The binder covers a mostly helical surface of its target, a DUF4180 domain-containing protein from Bacteroidota. Phenylalanines, leucines and isoleucines make much of this surface hydrophobic, with polar and charged side chains alongside them.

Target sequence: MEFIEHKTKNGLVVEVKTDLVLKELQDFIDILGNAYYLGANGIVVQSQDLHNDFFELKTKLAGEILQKFSNYRQKLAIIGNYDNIESKSLNDFIRESNKFGNILFVSCLEDAFVSLQ

The starting design is an 83-residue minibinder: SYYGAEPGELGPEERVIFMIPAGVLQQRIMQVYEAALREGLSEEEINRRVAELREYFSRYLSEEVLDEIFEIMREDYEEELAQ

A model of the two together, with the target as the first chain:
Amino acid sequence: MEFIEHKTKNGLVVEVKTDLVLKELQDFIDILGNAYYLGANGIVVQSQDLHNDFFELKTKLAGEILQKFSNYRQKLAIIGNYDNIESKSLNDFIRESNKFGNILFVSCLEDAFVSLQ
Amino acid sequence: SYYGAEPGELGPEERVIFMIPAGVLQQRIMQVYEAALREGLSEEEINRRVAELREYFSRYLSEEVLDEIFEIMREDYEEELAQ
Repeated sequence: MEFIEHKTKNGLVVEVKTDLVLKELQDFIDILGNAYYLGANGIVVQSQDLHNDFFELKTKLAGEILQKFSNYRQKLAIIGNYDNIESKSLNDFIRESNKFGNILFVSCLEDAFVSLQ
Repeated sequence: SYYGAEPGELGPEERVIFMIPAGVLQQRIMQVYEAALREGLSEEEINRRVAELREYFSRYLSEEVLDEIFEIMREDYEEELAQ
């Protein structure tokens, strides 16, 4: 797992590069710890690096990870292609999350630099 | 089940999109129960806060998914109380 530092107008953004999927809470605790050490104002991951267990409700993994980011007062941007979402409610949720939330859905790294504050 | 889709049929972006409303709800329920343990919230106040979350997230999640999430989270809380 590699942490790439990007100096931006809004502070340091840490990009996570990994050949392995992020599959358990400890992976994100490690990311948060490294970002804290580096003085990051935001963390960026690729959507394809997230394991399927995030989507299994019984694991509670998604909720626990989001709570850890909240506790660290750290933002997470997830790079992906969100252009073809047809659900109005999901599009509304994405827009609100990008505006007011700690989790952002962006299409590229440069958009993360603008949105992470 | 994965938010109404078969496991392994979702691409990365679809998985993220379906995960986040459910994950945020899980986080918010955790915060209610943590406050209940820390501050000694009455069962009535817990139920009121849980009902508010359910009402808000019914815009984004089906009743089946809501039922599953609240059941999982309540079982966790009840286990914590038994300790």

Binder helix 1 supplies most of the interface, meeting target residues that include Phe55, Leu90, Phe93 and Phe105. Helix 2 lies against the target's Ser89 and Phe93, and helix 3 against its Leu57 and Lys60. All structures and effects on binding described here are computed, and none has been tested in the laboratory. Each trial changes the binder, starting from the best design so far, and is judged against that design.

Trial 1 makes M19V + E68W and scores below the starting design. Binder Met19 had rested against target Phe54, Phe55 and Ala62, and binder Glu68 against target Leu57. The variant cannot be placed reliably on the target, so its contacts offer no explanation. The shorter valine, the bulkier tryptophan or both could be responsible.

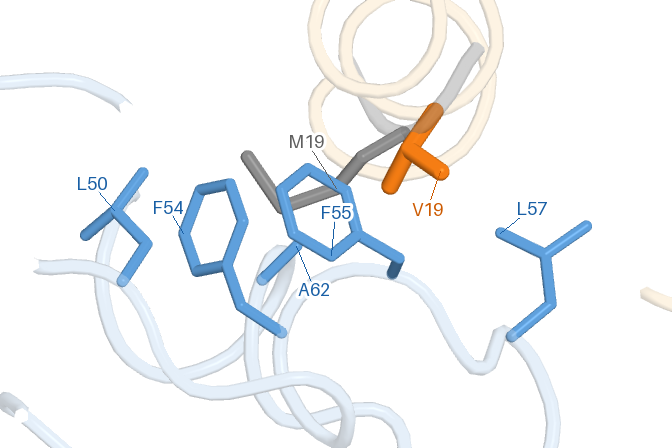
M19V near target Phe54, Phe55 and Ala62, with the old side chain gray, the new one orange and target residues blue. Only one of the repeated predictions is pictured each time, with dashes for its possible hydrogen bonds; some don't hold up in repeat predictions, and the text doesn't count them.

With Y2N + D76S in trial 2, computed binding goes up. Binder position 2 gives up its contact with target Asn52, while position 76 trades a salt bridge to target Lys60 for a hydrogen bond. A small neutral partner may suit that lysine, although the effects of the two changes cannot be separated. Both are carried forward.

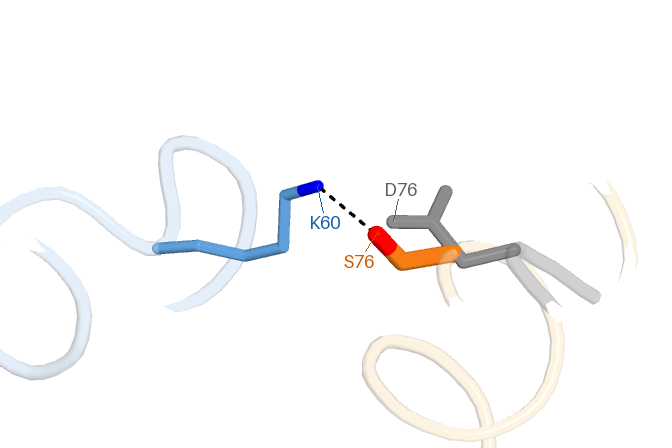
D76S beside target Lys60.

Trial 3, M19Q + S76D, is predicted to weaken binding. The salt bridge to target Lys60 returns, but binder Gln19 touches only target Phe55, where methionine also reached Leu57. A polar amide may be a poor match for that hydrophobic patch, though the restored aspartate could share the blame.

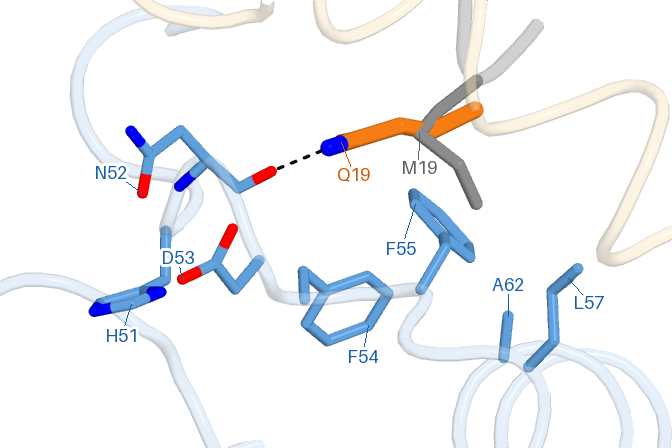
M19Q with target Phe54, Phe55 and Leu57.

In trial 4, V65A + S76V ranks far lower. Binder Val65 had only grazed target Leu57, whereas Ser76 had hydrogen-bonded to target Lys60. Valine has no hydroxyl to make that bond, but without a dependable model of the new complex, the cause stays uncertain.

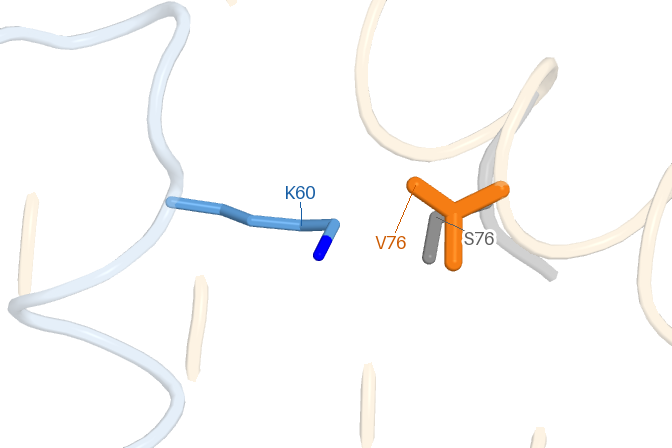
S76V next to target Lys60.

Trial 5 introduces E13P + Y60R, and computed binding goes down sharply. Previously, binder Glu13 lay against target Asn81, and binder Tyr60 against target Ser89 and Phe93. No trustworthy arrangement emerges for the variant. On general grounds, proline could disturb helix 1, and arginine may be a poor substitute for an aromatic ring.

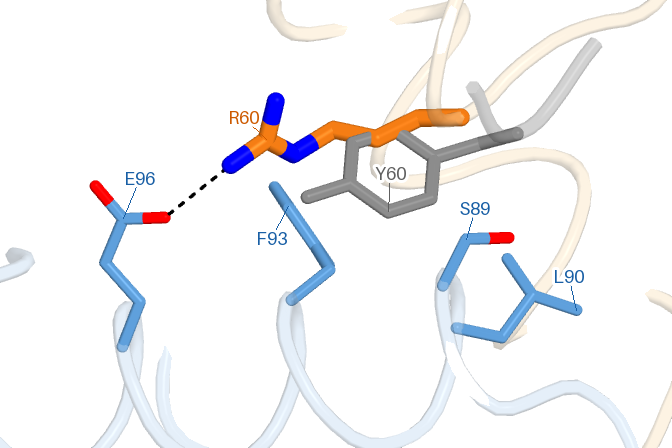
Y60R with target Ser89, Phe93 and Glu96.

The design in trial 6, carrying P7F + G23Y, is predicted to bind more weakly. Binder Phe7 keeps little of proline's contact with target Phe55. Binder Gly23 had skimmed target Ala62, Gly63 and Leu66, but tyrosine meets Phe105 instead. The binder shifts, and its Gln26 loses hydrogen bonds to the target backbone, suggesting that the new ring at 23 may be too large for the original fit.

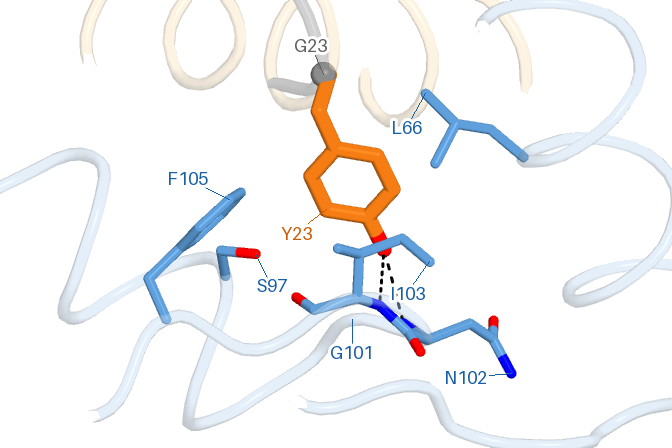
G23Y near target Leu66 and Phe105, with the old binder laid onto the new pose.

Trial 7, E13K + Q26N, scores far below the best design so far. Binder Gln26 had hydrogen-bonded to the backbone of target Leu57 and Gly63. Asparagine offers the same amide on a shorter arm and merely touches Gly63, so reach probably matters. The charge reversal at binder position 13 may also contribute, as lysine loses the contact with target Asn81.

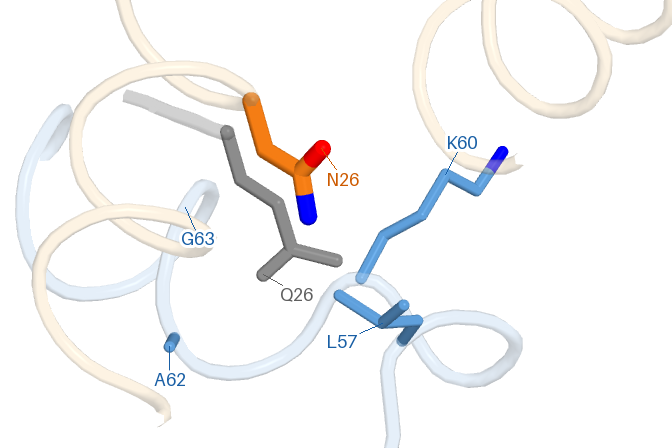
Q26N with target Leu57 and Gly63.

F18M + Q26A, in trial 8, is predicted to weaken binding greatly. Alanine has no side-chain amide, so the bonds from binder position 26 to the target backbone disappear. Binder Phe18 had also leaned on target Leu57, while methionine only brushes target Leu90. Either loss could matter.

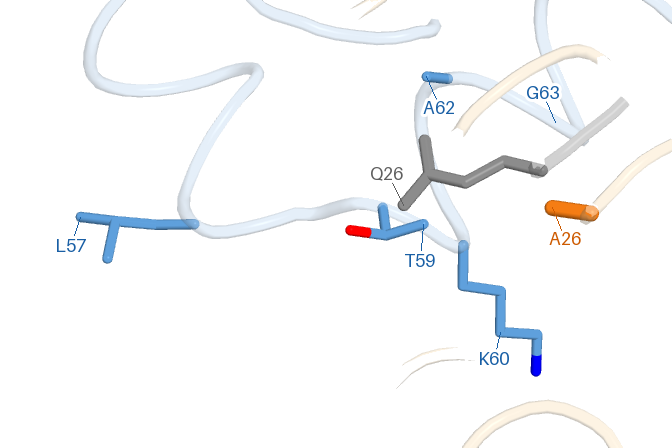
Q26A with target Leu57, Lys60 and Gly63.

Trial 9 makes E68A alone and ranks lower. Binder Glu68 had lain against target Leu57, which alanine hardly reaches, and new contacts along helix 1 do not make up the difference. Even a charged side chain has a nonpolar stem, and here that stem may help cover the leucine.

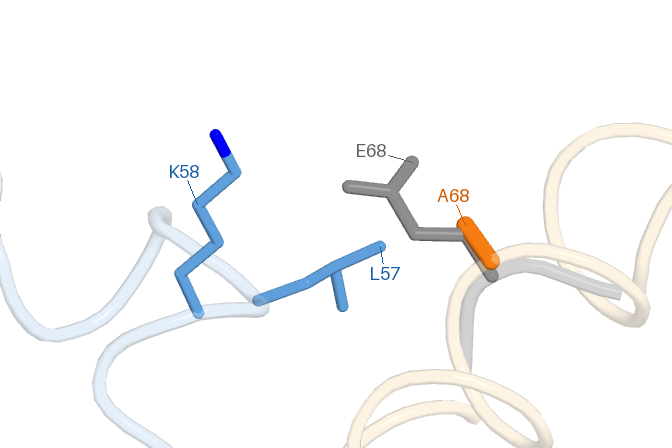
E68A beside target Leu57 and Lys58.

After I72W in trial 10, computed binding goes down steeply. Binder Ile72 had fitted against target Leu57, Lys58 and Lys60, and tryptophan loses Lys60. Farther away, binder Arg15 and Val16 both part from target Phe55, so the large ring seems to disturb the fit well beyond its own site.

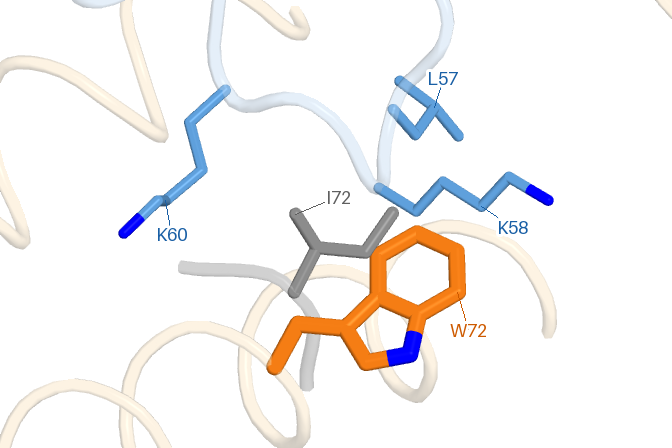
I72W among target Leu57, Lys58 and Lys60.

Trial 11 combines Q26K + E68H and ranks much lower. The changes replace the binder amide that bonded to the target backbone and the glutamate that covered target Leu57. Unlike glutamine, a lysine side chain cannot both donate and accept hydrogen bonds, but the modeled complex is too uncertain to confirm this as the cause.

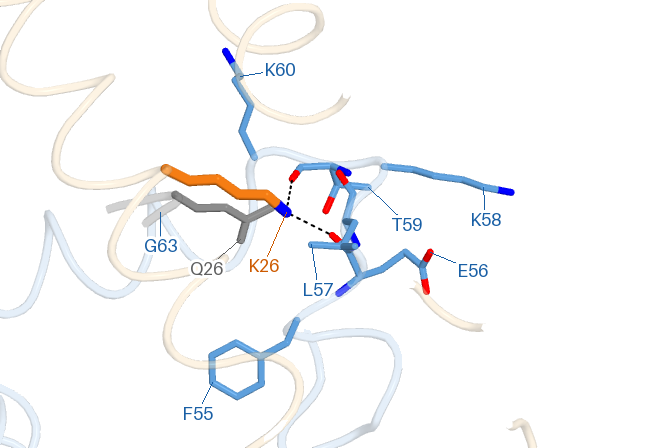
Q26K near target Leu57, Lys60 and Gly63.

In trial 12, E13M + I17V is predicted to strengthen binding. Where binder Glu13 touched target Asn81, methionine also spreads over Ser47, Gly80 and Tyr82. Binder Ile17 had met target Ile85 and Leu90; valine meets Tyr82, Leu90, Ile94 and Phe105. Removing a charge and trimming a side chain may together seat this end of helix 1 more snugly. Both changes are kept.

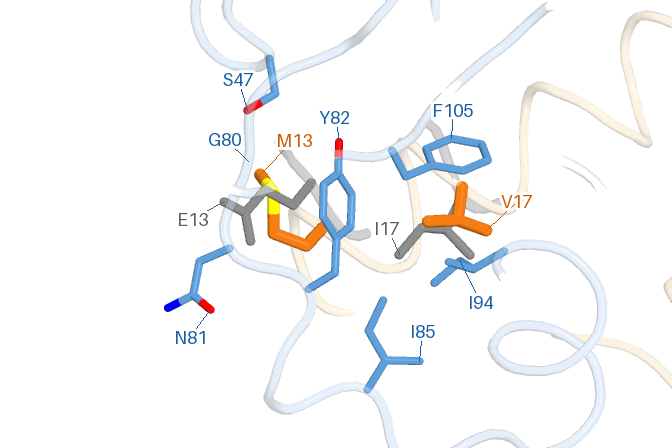
E13M + I17V near target Asn81, Tyr82, Ile94 and Phe105, with the old binder laid onto the new pose.

Trial 13, F18Y + M19S, scores below that new design. Either ring at binder position 18 makes only glancing contact. Binder Met19, however, had spanned target Phe54, Phe55, Leu57 and Ala62, and serine retains just the phenylalanines. Lost hydrophobic reach is the likelier cause, in line with the valine and glutamine trials at this position.

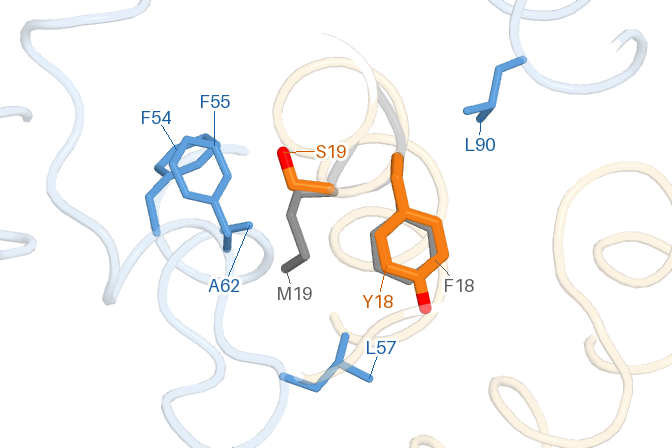
F18Y + M19S with target Phe54, Phe55, Leu57 and Leu90.

With G23I alone, the design in trial 14 is predicted to bind more tightly. Glycine had scarcely reached the target, whereas isoleucine settles against target Phe54 and Ala62. The binder shifts, bringing its Ile20 onto target Tyr82 and Ile94 while its Ala5 and Glu14 lose contacts. Isoleucine appears to fill a hydrophobic space that the earlier tyrosine missed, and replacing glycine may also steady the helix. The change is carried forward.

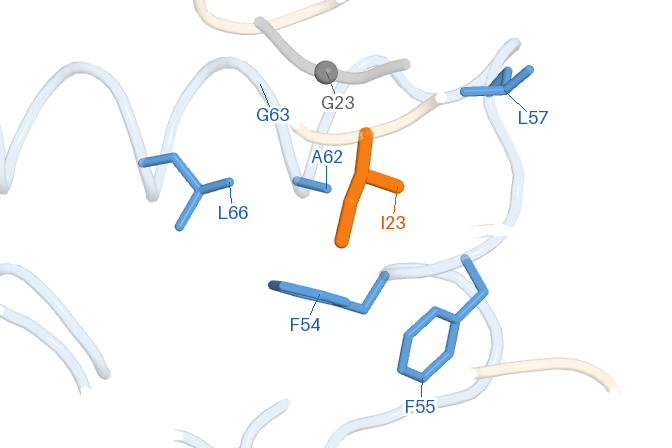
G23I with target Phe54, Ala62 and Leu66.

Trial 15 makes F57T + Y60F, and computed binding goes down. Binder Phe57 had touched target Phe93, a contact threonine does not sustain. Binder Phe60 stays against target Ser89 and Phe93 but lacks the hydroxyl that bonded to Glu96. This trial alone cannot say which loss matters.

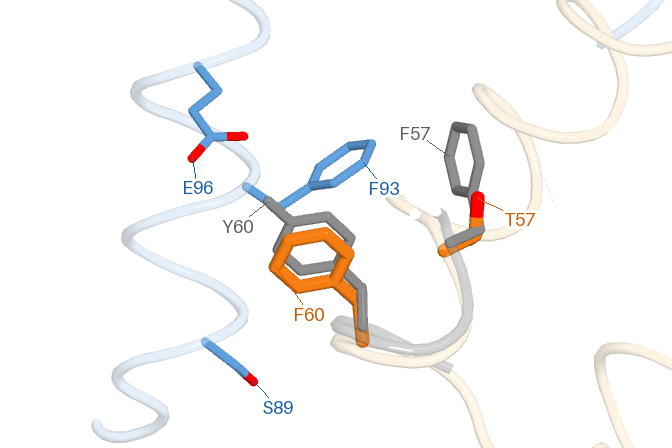
F57T + Y60F beside target Ser89, Phe93 and Glu96.

G4P + A5P, in trial 16, ranks about level with the best design so far and is not kept. These binder loop positions have no lasting contact with the target before or after, which may be why proline makes little difference.

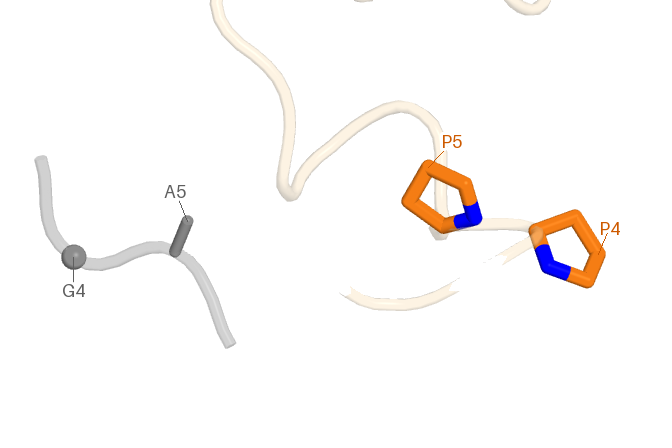
G4P + A5P, with the old binder laid onto the new pose and no target residue close enough to draw.

In trial 17, P21A is predicted to weaken binding. Binder Pro21 had touched target Leu90 and Phe93, and alanine keeps only Phe93. The binder shifts, its Val16 leaving target Phe55 and its Met19 leaving target Leu57. Alanine usually suits a helix better, but here the proline ring seems to help position the binder.

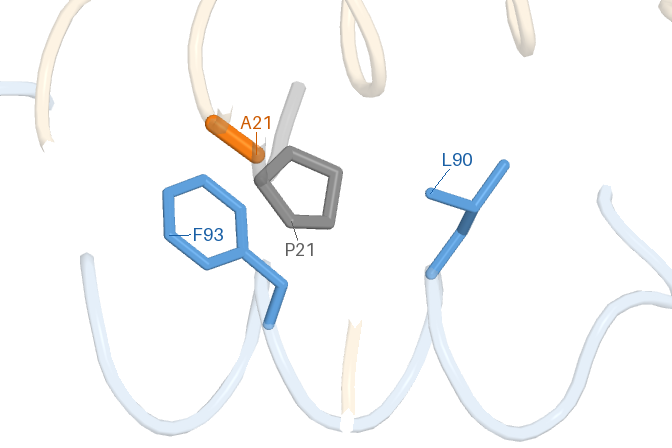
P21A with target Leu90 and Phe93.

Trial 18 makes Y60F by itself, and computed binding is essentially unchanged. The ring still lies against target Ser89 and Phe93. Its hydrogen bond to target Glu96 is gone, though a new salt bridge from binder Arg59 to that glutamate may compensate. This points to F57T as the likely cost in trial 15. Tyrosine is retained.

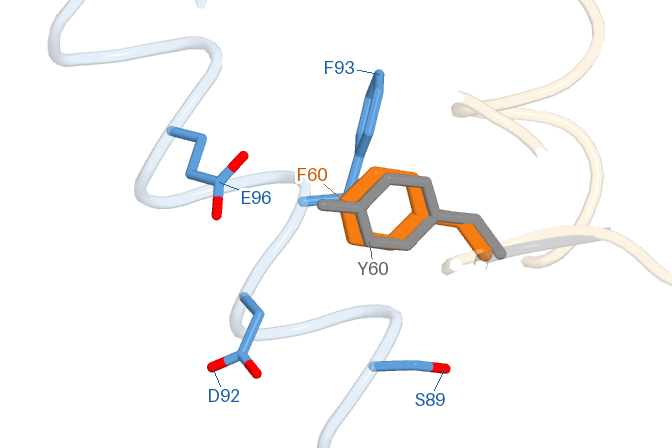
Y60F near target Ser89, Phe93 and Glu96.

The best design overall comes from trial 14 and carries Y2N + E13M + I17V + G23I + D76S. It ranks far higher than the starting design, and its interface is modeled with confidence.

Final sequence: SNYGAEPGELGPMERVVFMIPAIVLQQRIMQVYEAALREGLSEEEINRRVAELREYFSRYLSEEVLDEIFEIMRESYEEELAQ

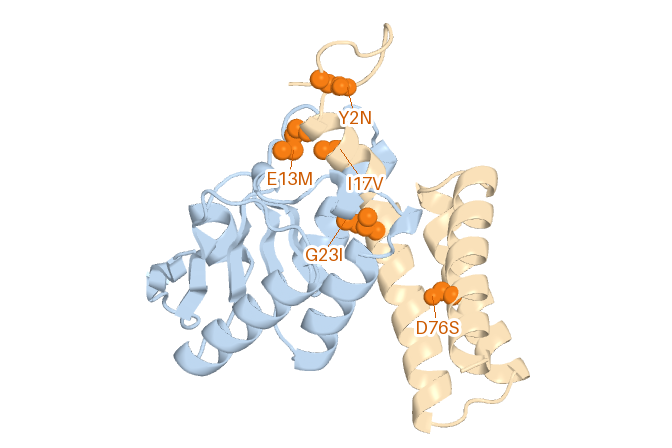
The whole final complex, with the target pale blue, the binder pale orange and side chains that differ from the start as orange spheres.

Against this target, the predictions favor a hydrophobic face on binder helix 1. It has a long nonpolar Met19 by target Phe55 and Leu57, Ile20 and Pro21 by target Leu90 and Phe93, and an aliphatic Ile23 by target Phe54 and Ala62. Binder Met13 and Val17 are favored as a pair near the target loop around Tyr82. Binder position 26 appears to need glutamine's length and amide to bond to the target backbone, although both it and position 19 were only changed alongside other residues.

On the binder's other helices, the predictions favor aromatic rings at 57 and 60 against target Phe93, with the hydroxyl at 60 optional. They also favor glutamate over alanine at 68, isoleucine at 72 and, less certainly, serine at 76 beside target Lys60. They argue against shortening Gln26, making position 19 small or polar, replacing Pro21 with alanine, and putting a large ring at 72 or, probably, at 23.